Q: The target is cell division protein ZapA from Aliicoccus persicus: MANEKTRVNVTINNQNYTVLTEESSEYIQYIAHAVDHKFHEINRANSGLDTTRKAMLTALNIMDEYEKLNQRYKILNEKYRQVQSQIESQG

The starting minibinder is: METKTTEELKKEKKEMIEEFKFAERAFKLLVEILEQNNGDLNEGTREALKFFHEQFEEFLEEMEE

The predicted pose of the binder on its target:
Amino acid sequence: MANEKTRVNVTINNQNYTVLTEESSEYIQYIAHAVDHKFHEINRANSGLDTTRKAMLTALNIMDEYEKLNQRYKILNEKYRQVQSQIESQG
Amino acid sequence: METKTTEELKKEKKEMIEEFKFAERAFKLLVEILEQNNGDLNEGTREALKFFHEQFEEFLEEMEE
Repeated sequence: MANEKTRVNVTINNQNYTVLTEESSEYIQYIAHAVDHKFHEINRANSGLDTTRKAMLTALNIMDEYEKLNQRYKILNEKYRQVQSQIESQG
Repeated sequence: METKTTEELKKEKKEMIEEFKFAERAFKLLVEILEQNNGDLNEGTREALKFFHEQFEEFLEEMEE
């Protein structure tokens, strides 16, 4: 079929959205659950949310995951440097 | 030789790349649903979302080395 995108319905923050995607419905639902979880956390902590505030807090939560990944990546790079140094000294 | 250690580091890097791809897709979905309601977003929120997207792209480029 020349038309590869499908419509997947997801629920985020008690609202229904249609996502046009080439990805499987199963994968998109999995992603949507993660986004919904972050909105739920924000709603729990902030009783009077509006759309703008909600978007900023959600973006900050995603940036927190980015920072955690960046920290883990720096640790991995340091370990890689130590292995390289050990090989050079032994060989 | 340290071949086992090198393989462990490559596996950890691959797993971290998959976690980043998952987080990036979640952020992209967030942007997609907000665009369906885009008339309510102010300029500052739009700029912040663009900045965060750029940070994801830069991180992915670093990991591809």

A: All structures and effects on binding here are a prediction model's plausible guesses, not measurements.

Q: The first candidate changes the binder's alanine 23 to leucine and glutamine 55 to lysine. What happens?

A: It ranks better and becomes the parent for further mutations. In the binder's first helix, Ala23 only grazes target Ile62, whereas Leu23 rests against Ile62, Glu65 and Tyr66. In the second helix, position 55 trades contact with target Met63 for a backbone hydrogen bond to target Tyr66. Leucine plausibly fills spare room, but neither mutation can be credited alone.

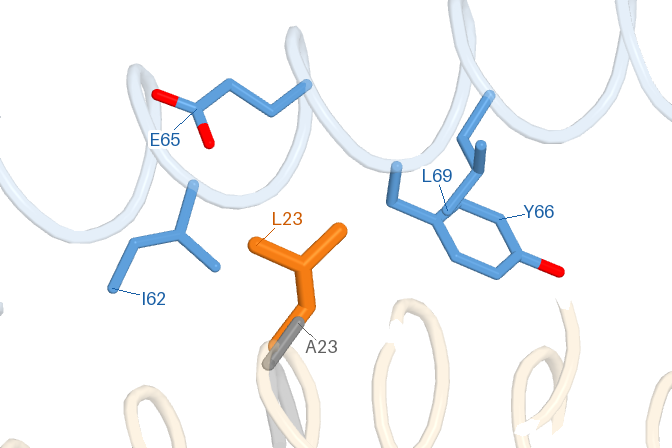
Alanine 23 to leucine, with the old side chain gray, the new one orange, and target Ile62, Glu65, Tyr66 and Leu69 blue. The close-ups each come from a single predicted structure, whose polar contacts are dashed; the text follows the consensus of the predictions, so the two can differ.

Q: What about lysine 21 to alanine with leucine 30 to arginine?

A: The predicted effect is strongly negative, so the parent stays. Binder Lys21 only brushes target Tyr27, but Leu30 sits among the target's Phe39, Ala55, Thr58 and Ala59. Putting a long, charged side chain into that largely nonpolar patch is the likelier problem, though there is no reliable model of the new complex to inspect.

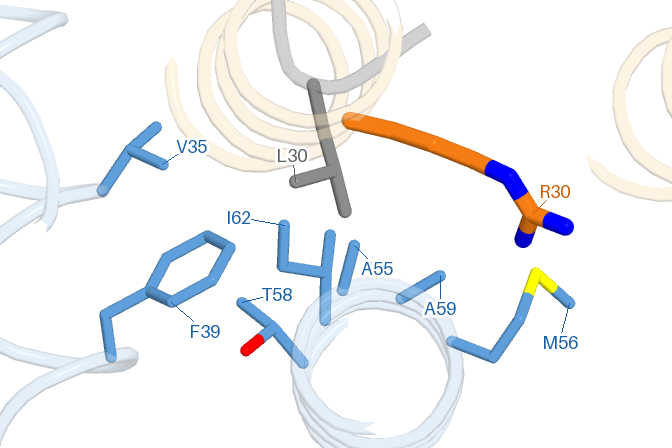
Leucine 30 to arginine, overlaid on the parent's pose, near target Phe39, Ala55, Thr58 and Ala59.

Q: How does glutamate 12 to lysine with methionine 63 to phenylalanine fare?

A: It ranks about the same and is not kept. Binder position 12 touches target Leu76 with either charge, presumably through the nonpolar stretch that both side chains have. Near the end of the binder's second helix, Phe63 meets target Tyr73 as methionine does, so the ring finds no new partner.

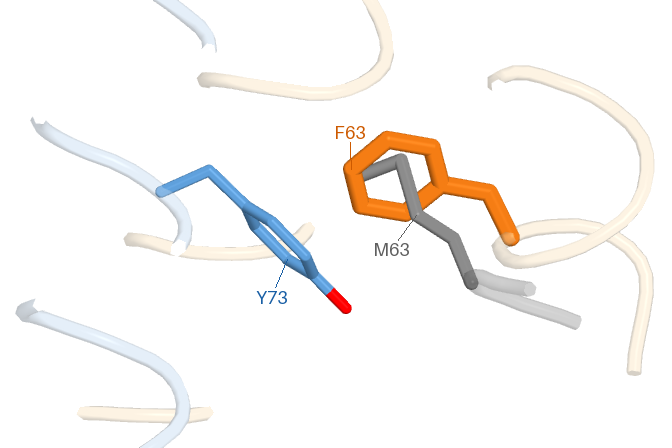
Methionine 63 to phenylalanine beside target Tyr73.

Q: And leucine 9 to phenylalanine on its own?

A: The predicted effect is neutral, and leucine stays. Early in the first helix, binder Leu9 lies against target Leu76, Lys79, Tyr80 and Val83, of which phenylalanine keeps only Leu76 and Tyr80. An aromatic ring seems tolerated here without being an advantage in itself.

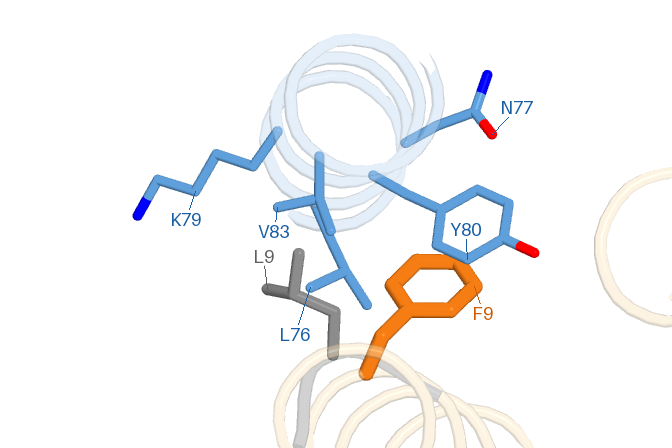
Leucine 9 to phenylalanine among target Leu76, Lys79, Tyr80 and Val83.

Q: What comes of leucine 23 to phenylalanine and leucine 34 to methionine?

A: This candidate ranks worse and is dropped. In the parent, Leu23 fits against target Ile62, Glu65 and Tyr66, while binder Leu34 meets target Ala55. The candidate cannot be placed on the target with confidence, so its contacts are unknown. A rigid ring may be too bulky at 23, or methionine may fit poorly at 34.

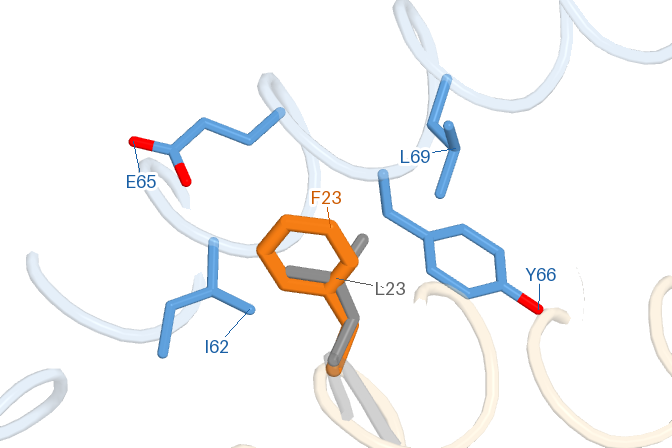
Leucine 23 to phenylalanine with target Ile62, Glu65, Tyr66 and Leu69.

Q: Suppose the mutations are glutamate 19 to methionine and leucine 30 to isoleucine?

A: Predicted affinity is essentially unchanged, and the parent remains. Binder position 19 keeps its contact with target Leu69. Binder Ile30 still meets target Ala55, Thr58 and Ala59, but reaches Val35 in place of Phe39. This patch appears to accept a differently branched nonpolar side chain.

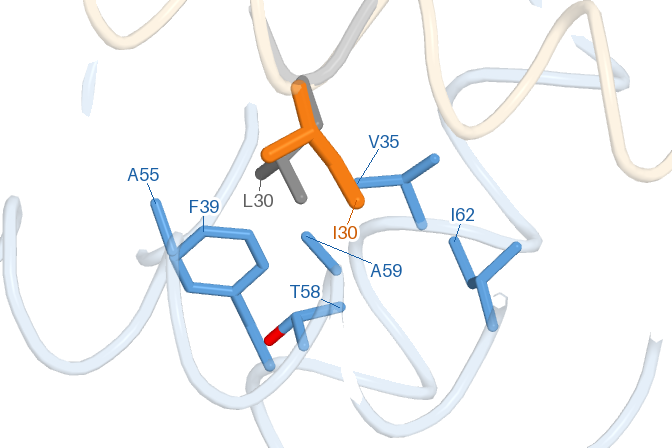
Leucine 30 to isoleucine near target Val35, Phe39, Ala55, Thr58 and Ala59.

Q: What does leucine 30 to alanine do by itself?

A: It is expected to reduce affinity in this parent and is not adopted. Of leucine's partners on the target, alanine keeps only Ala59. Elsewhere, binder Phe27 loses target Ile62, and binder Gln36 loses its hydrogen bond to the backbone of target Thr18. New contacts, such as binder Leu34 with target Met56, apparently do not compensate.

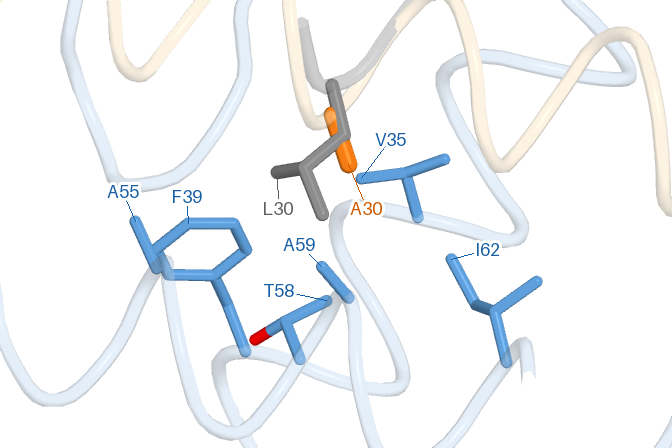
Leucine 30 to alanine facing target Phe39, Ala55, Thr58 and Ala59.

Q: How about alanine 26 to asparagine together with glutamate 32 to glycine?

A: The predicted effect is negative, so neither is kept. Binder Asn26 presses on target Val35 and Ile62, which alanine only skims, while binder Gly32 gives up a faint contact with target Val19. Burying a polar amide against nonpolar residues may be costly, and glycine may weaken the first helix. Either could account for the result.

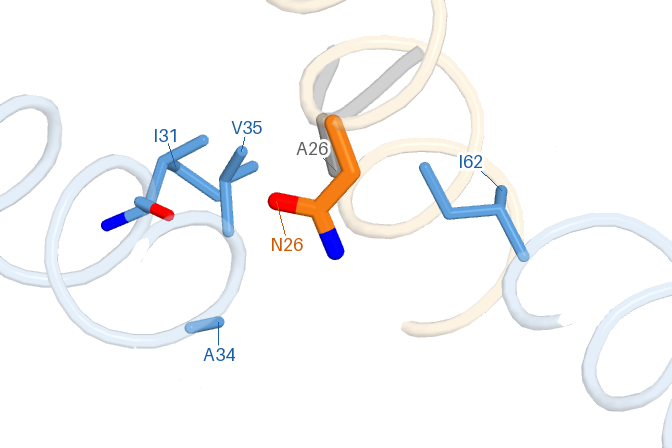
Alanine 26 to asparagine among target Ile31, Ala34, Val35 and Ile62.

Q: What follows from lysine 4 to isoleucine and leucine 9 to tyrosine?

A: The pair is expected to enhance affinity, and both enter the parent. In the binder's opening loop, Lys4 hardly reaches target Val83, whereas Ile4 lies against target Lys79 and Tyr80. Binder Tyr9 keeps target Leu76 and Tyr80, gives up Lys79 and Val83, and hydrogen bonds to Asn77. Binder Thr6 also gains a hydrogen bond to target Tyr80. The new packing and the polar contacts may both contribute.

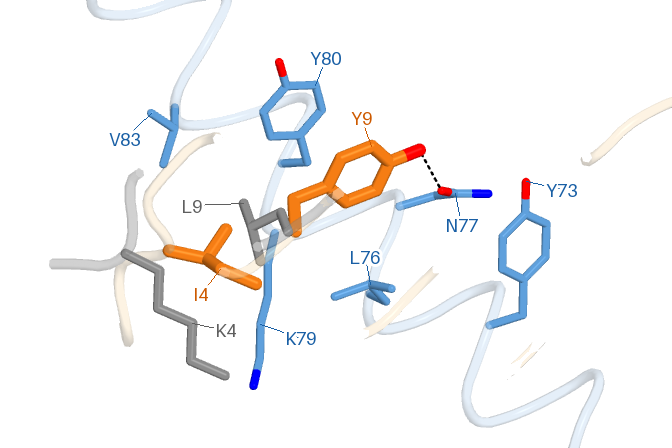
Leucine 9 to tyrosine and lysine 4 to isoleucine, with target Leu76, Asn77, Lys79 and Tyr80.

Q: And the binder's methionine 63 to alanine?

A: The candidate ranks about level with the parent, which stays. Alanine nearly loses touch with target Tyr73, while binder Phe20 picks up a contact with that ring. Together with the earlier phenylalanine result, this suggests that the binder depends little on its side chain at 63.

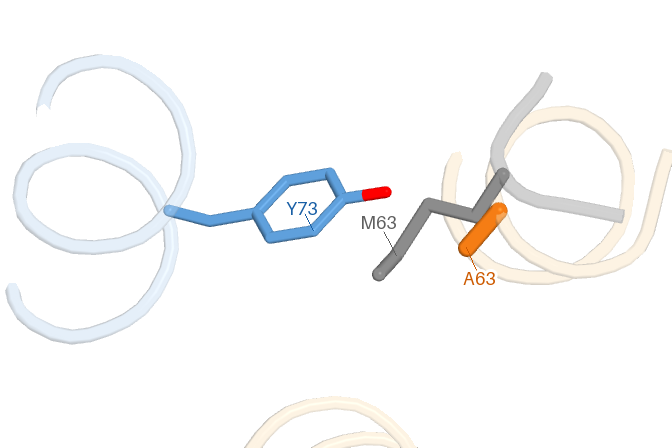
Methionine 63 to alanine next to target Tyr73.

Q: What is the outcome for leucine 30 to arginine with glutamate 32 to alanine?

A: It ranks far worse and is discarded. No dependable bound arrangement emerges. The parent's Glu32 only grazes target Val19, whereas its Leu30 occupies the patch around target Phe39 and Ala59. Arginine is never tried alone, but it is common to both steep drops, which suggests that this patch rejects its charge or length.

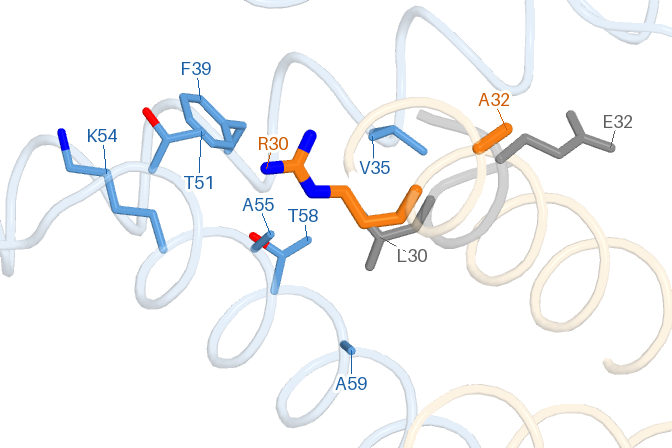
Leucine 30 to arginine and glutamate 32 to alanine, with target Phe39, Ala55, Thr58 and Ala59.

Q: How do tyrosine 9 to histidine and glutamine 36 to leucine compare with the parent?

A: Their predicted effect is negative, and the parent is retained. Binder His9 still hydrogen bonds to target Asn77 and touches Leu76 and Tyr80, though it no longer packs against Asn77. At the helix's other end, binder Leu36 loses glutamine's hydrogen bond to the backbone of target Thr18 and most of its contact with Tyr17. The cost could arise at either end.

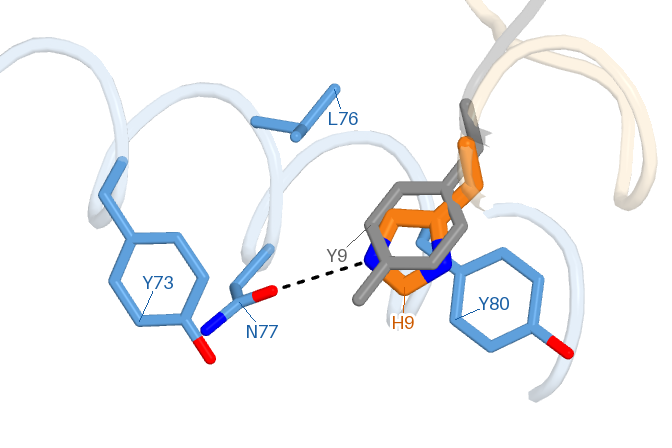
Tyrosine 9 to histidine near target Leu76, Asn77 and Tyr80.

Q: What about tyrosine 9 to asparagine plus leucine 29 to isoleucine?

A: That combination ranks worse and is set aside. Binder Asn9 touches only target Tyr80, losing Leu76 and the hydrogen bond to Asn77, perhaps because it is too short. Binder Ile29 keeps target Ile31 and Ala32 but exchanges Ile12 for Val35. The two effects cannot be separated.

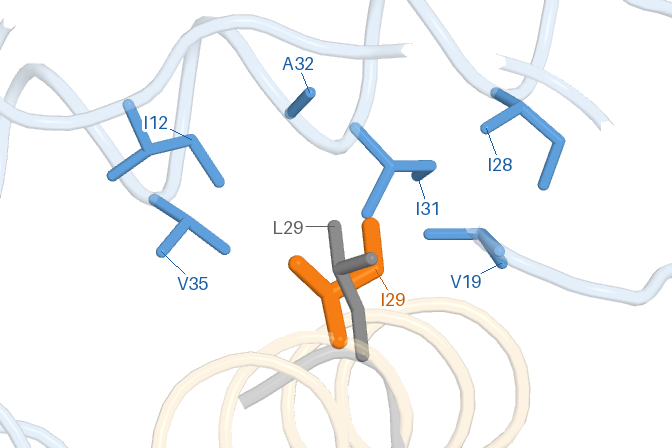
Leucine 29 to isoleucine among target Ile12, Ile31, Ala32 and Val35.

Q: What does leucine 30 to alanine do in the current parent?

A: Here the predicted effect is positive, and Ala30 is carried forward. Alanine again keeps only target Ala59, but now binder Ile33 reaches target Ala55, binder Phe20 gains target Tyr73, and binder Lys28 hydrogen bonds to the backbone of target Leu20. The earlier parent, in which this mutation ranks worse, differs only at positions 4 and 9. Those distant residues may let the helix settle differently around a small side chain, though the contacts do not establish that.

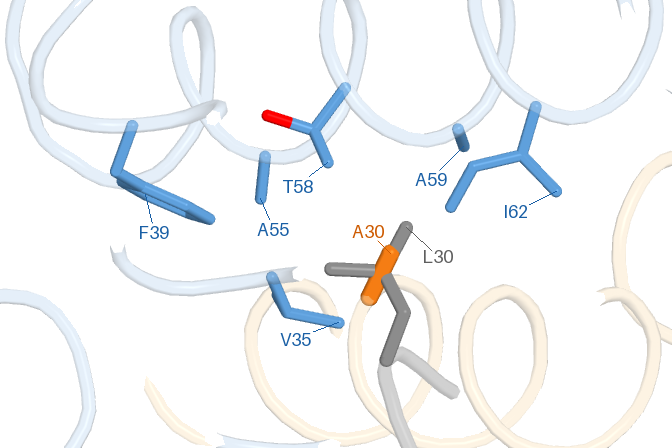
Leucine 30 to alanine beside target Phe39, Ala55, Thr58 and Ala59.

Q: How does phenylalanine 20 to tyrosine turn out?

A: It is expected to reduce affinity, so Phe20 stays in the binder's first helix. Tyrosine keeps target Tyr66, Leu69 and Asn70 and adds hydrogen bonding to Asn70, but loses Tyr73. The bond from binder Lys28 to target Leu20 also disappears. A hydroxyl must shed water to enter an interface, and its new bonds may not repay both that and the lost packing.

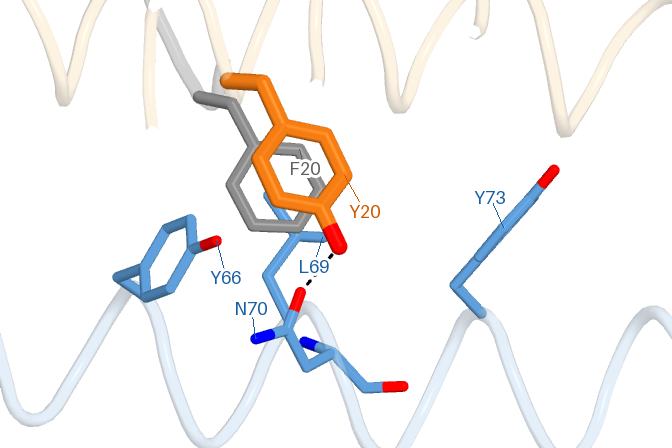
Phenylalanine 20 to tyrosine with target Tyr66, Leu69, Asn70 and Tyr73.

Q: And threonine 5 to serine?

A: This candidate ranks better and becomes the parent. Neither side chain makes a lasting contact with the target from this spot in the opening loop, and binder Lys28 loses its hydrogen bond to the backbone of target Leu20. The contacts do not explain the gain.

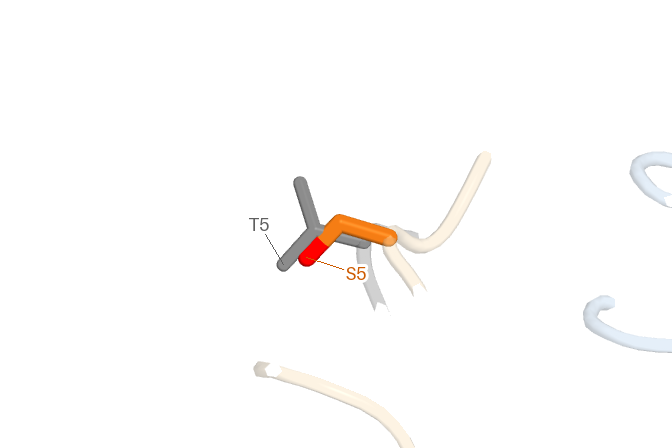
Threonine 5 to serine, with no target residue close enough to be drawn.

Q: What happens with phenylalanine 59 to valine?

A: The predicted effect is negative, and phenylalanine is retained. From the second helix, binder Phe59 spans target Tyr66 and Tyr73, while valine reaches only Tyr66. Binder Tyr9 also loses packing against target Asn77, as does binder Leu41 against target Met56. Valine is probably too short to bridge the rings, and it is less suited to a helix.

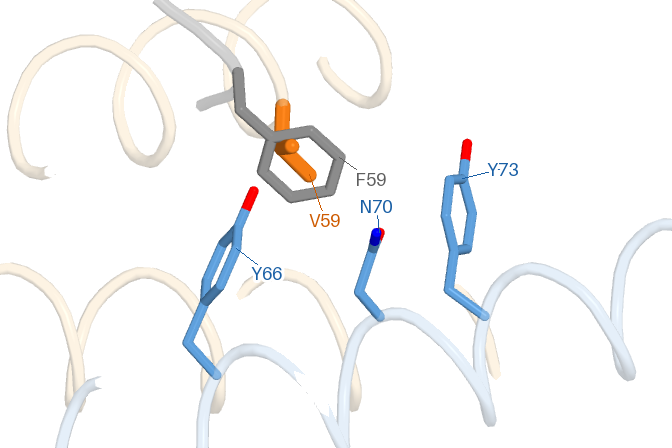
Phenylalanine 59 to valine near target Tyr66, Asn70 and Tyr73.

Q: Which design is best overall?

A: The current parent, which ranks far better than the start and has a confidently predicted interface. It carries lysine 4 to isoleucine, threonine 5 to serine, leucine 9 to tyrosine, alanine 23 to leucine, leucine 30 to alanine and glutamine 55 to lysine.

Its sequence is: METISTEEYKKEKKEMIEEFKFLERAFKLAVEILEQNNGDLNEGTREALKFFHEKFEEFLEEMEE

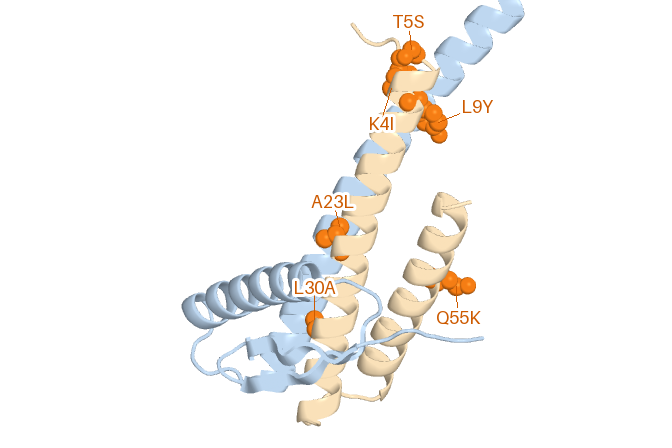
The whole final complex, with the target pale blue, the binder pale orange, and side chains that differ from the start as orange spheres.

Q: What does this target want from a binder?

A: The predictions favor a long, mostly nonpolar face on the first helix, supported by the second. At one end they favor binder Ile4 and Tyr9 together, covering target Leu76, Lys79 and Tyr80 with a hydrogen bond to Asn77. In the middle, they prefer phenylalanines at binder positions 20 and 59 against target Tyr66 and Tyr73. Binder Leu23, introduced along with Lys55, lies against target Ile62.

Farther along, the modelled interface uses the binder's nonpolar Phe22, Phe27, Leu29, Ile33 and Leu34, with polar Gln36 beside target Tyr17. Binder position 30 does best with a nonpolar side chain, whose preferred size depends on the rest of the design. Binder positions 12 and 63 look tolerant.

The predictions argue most strongly against arginine at binder position 30, and also against tyrosine at 20 and valine at 59. Phenylalanine at 23, asparagine at 26, glycine at 32, leucine at 36 and smaller polar residues at 9 are suspect too, though each appears only alongside another mutation.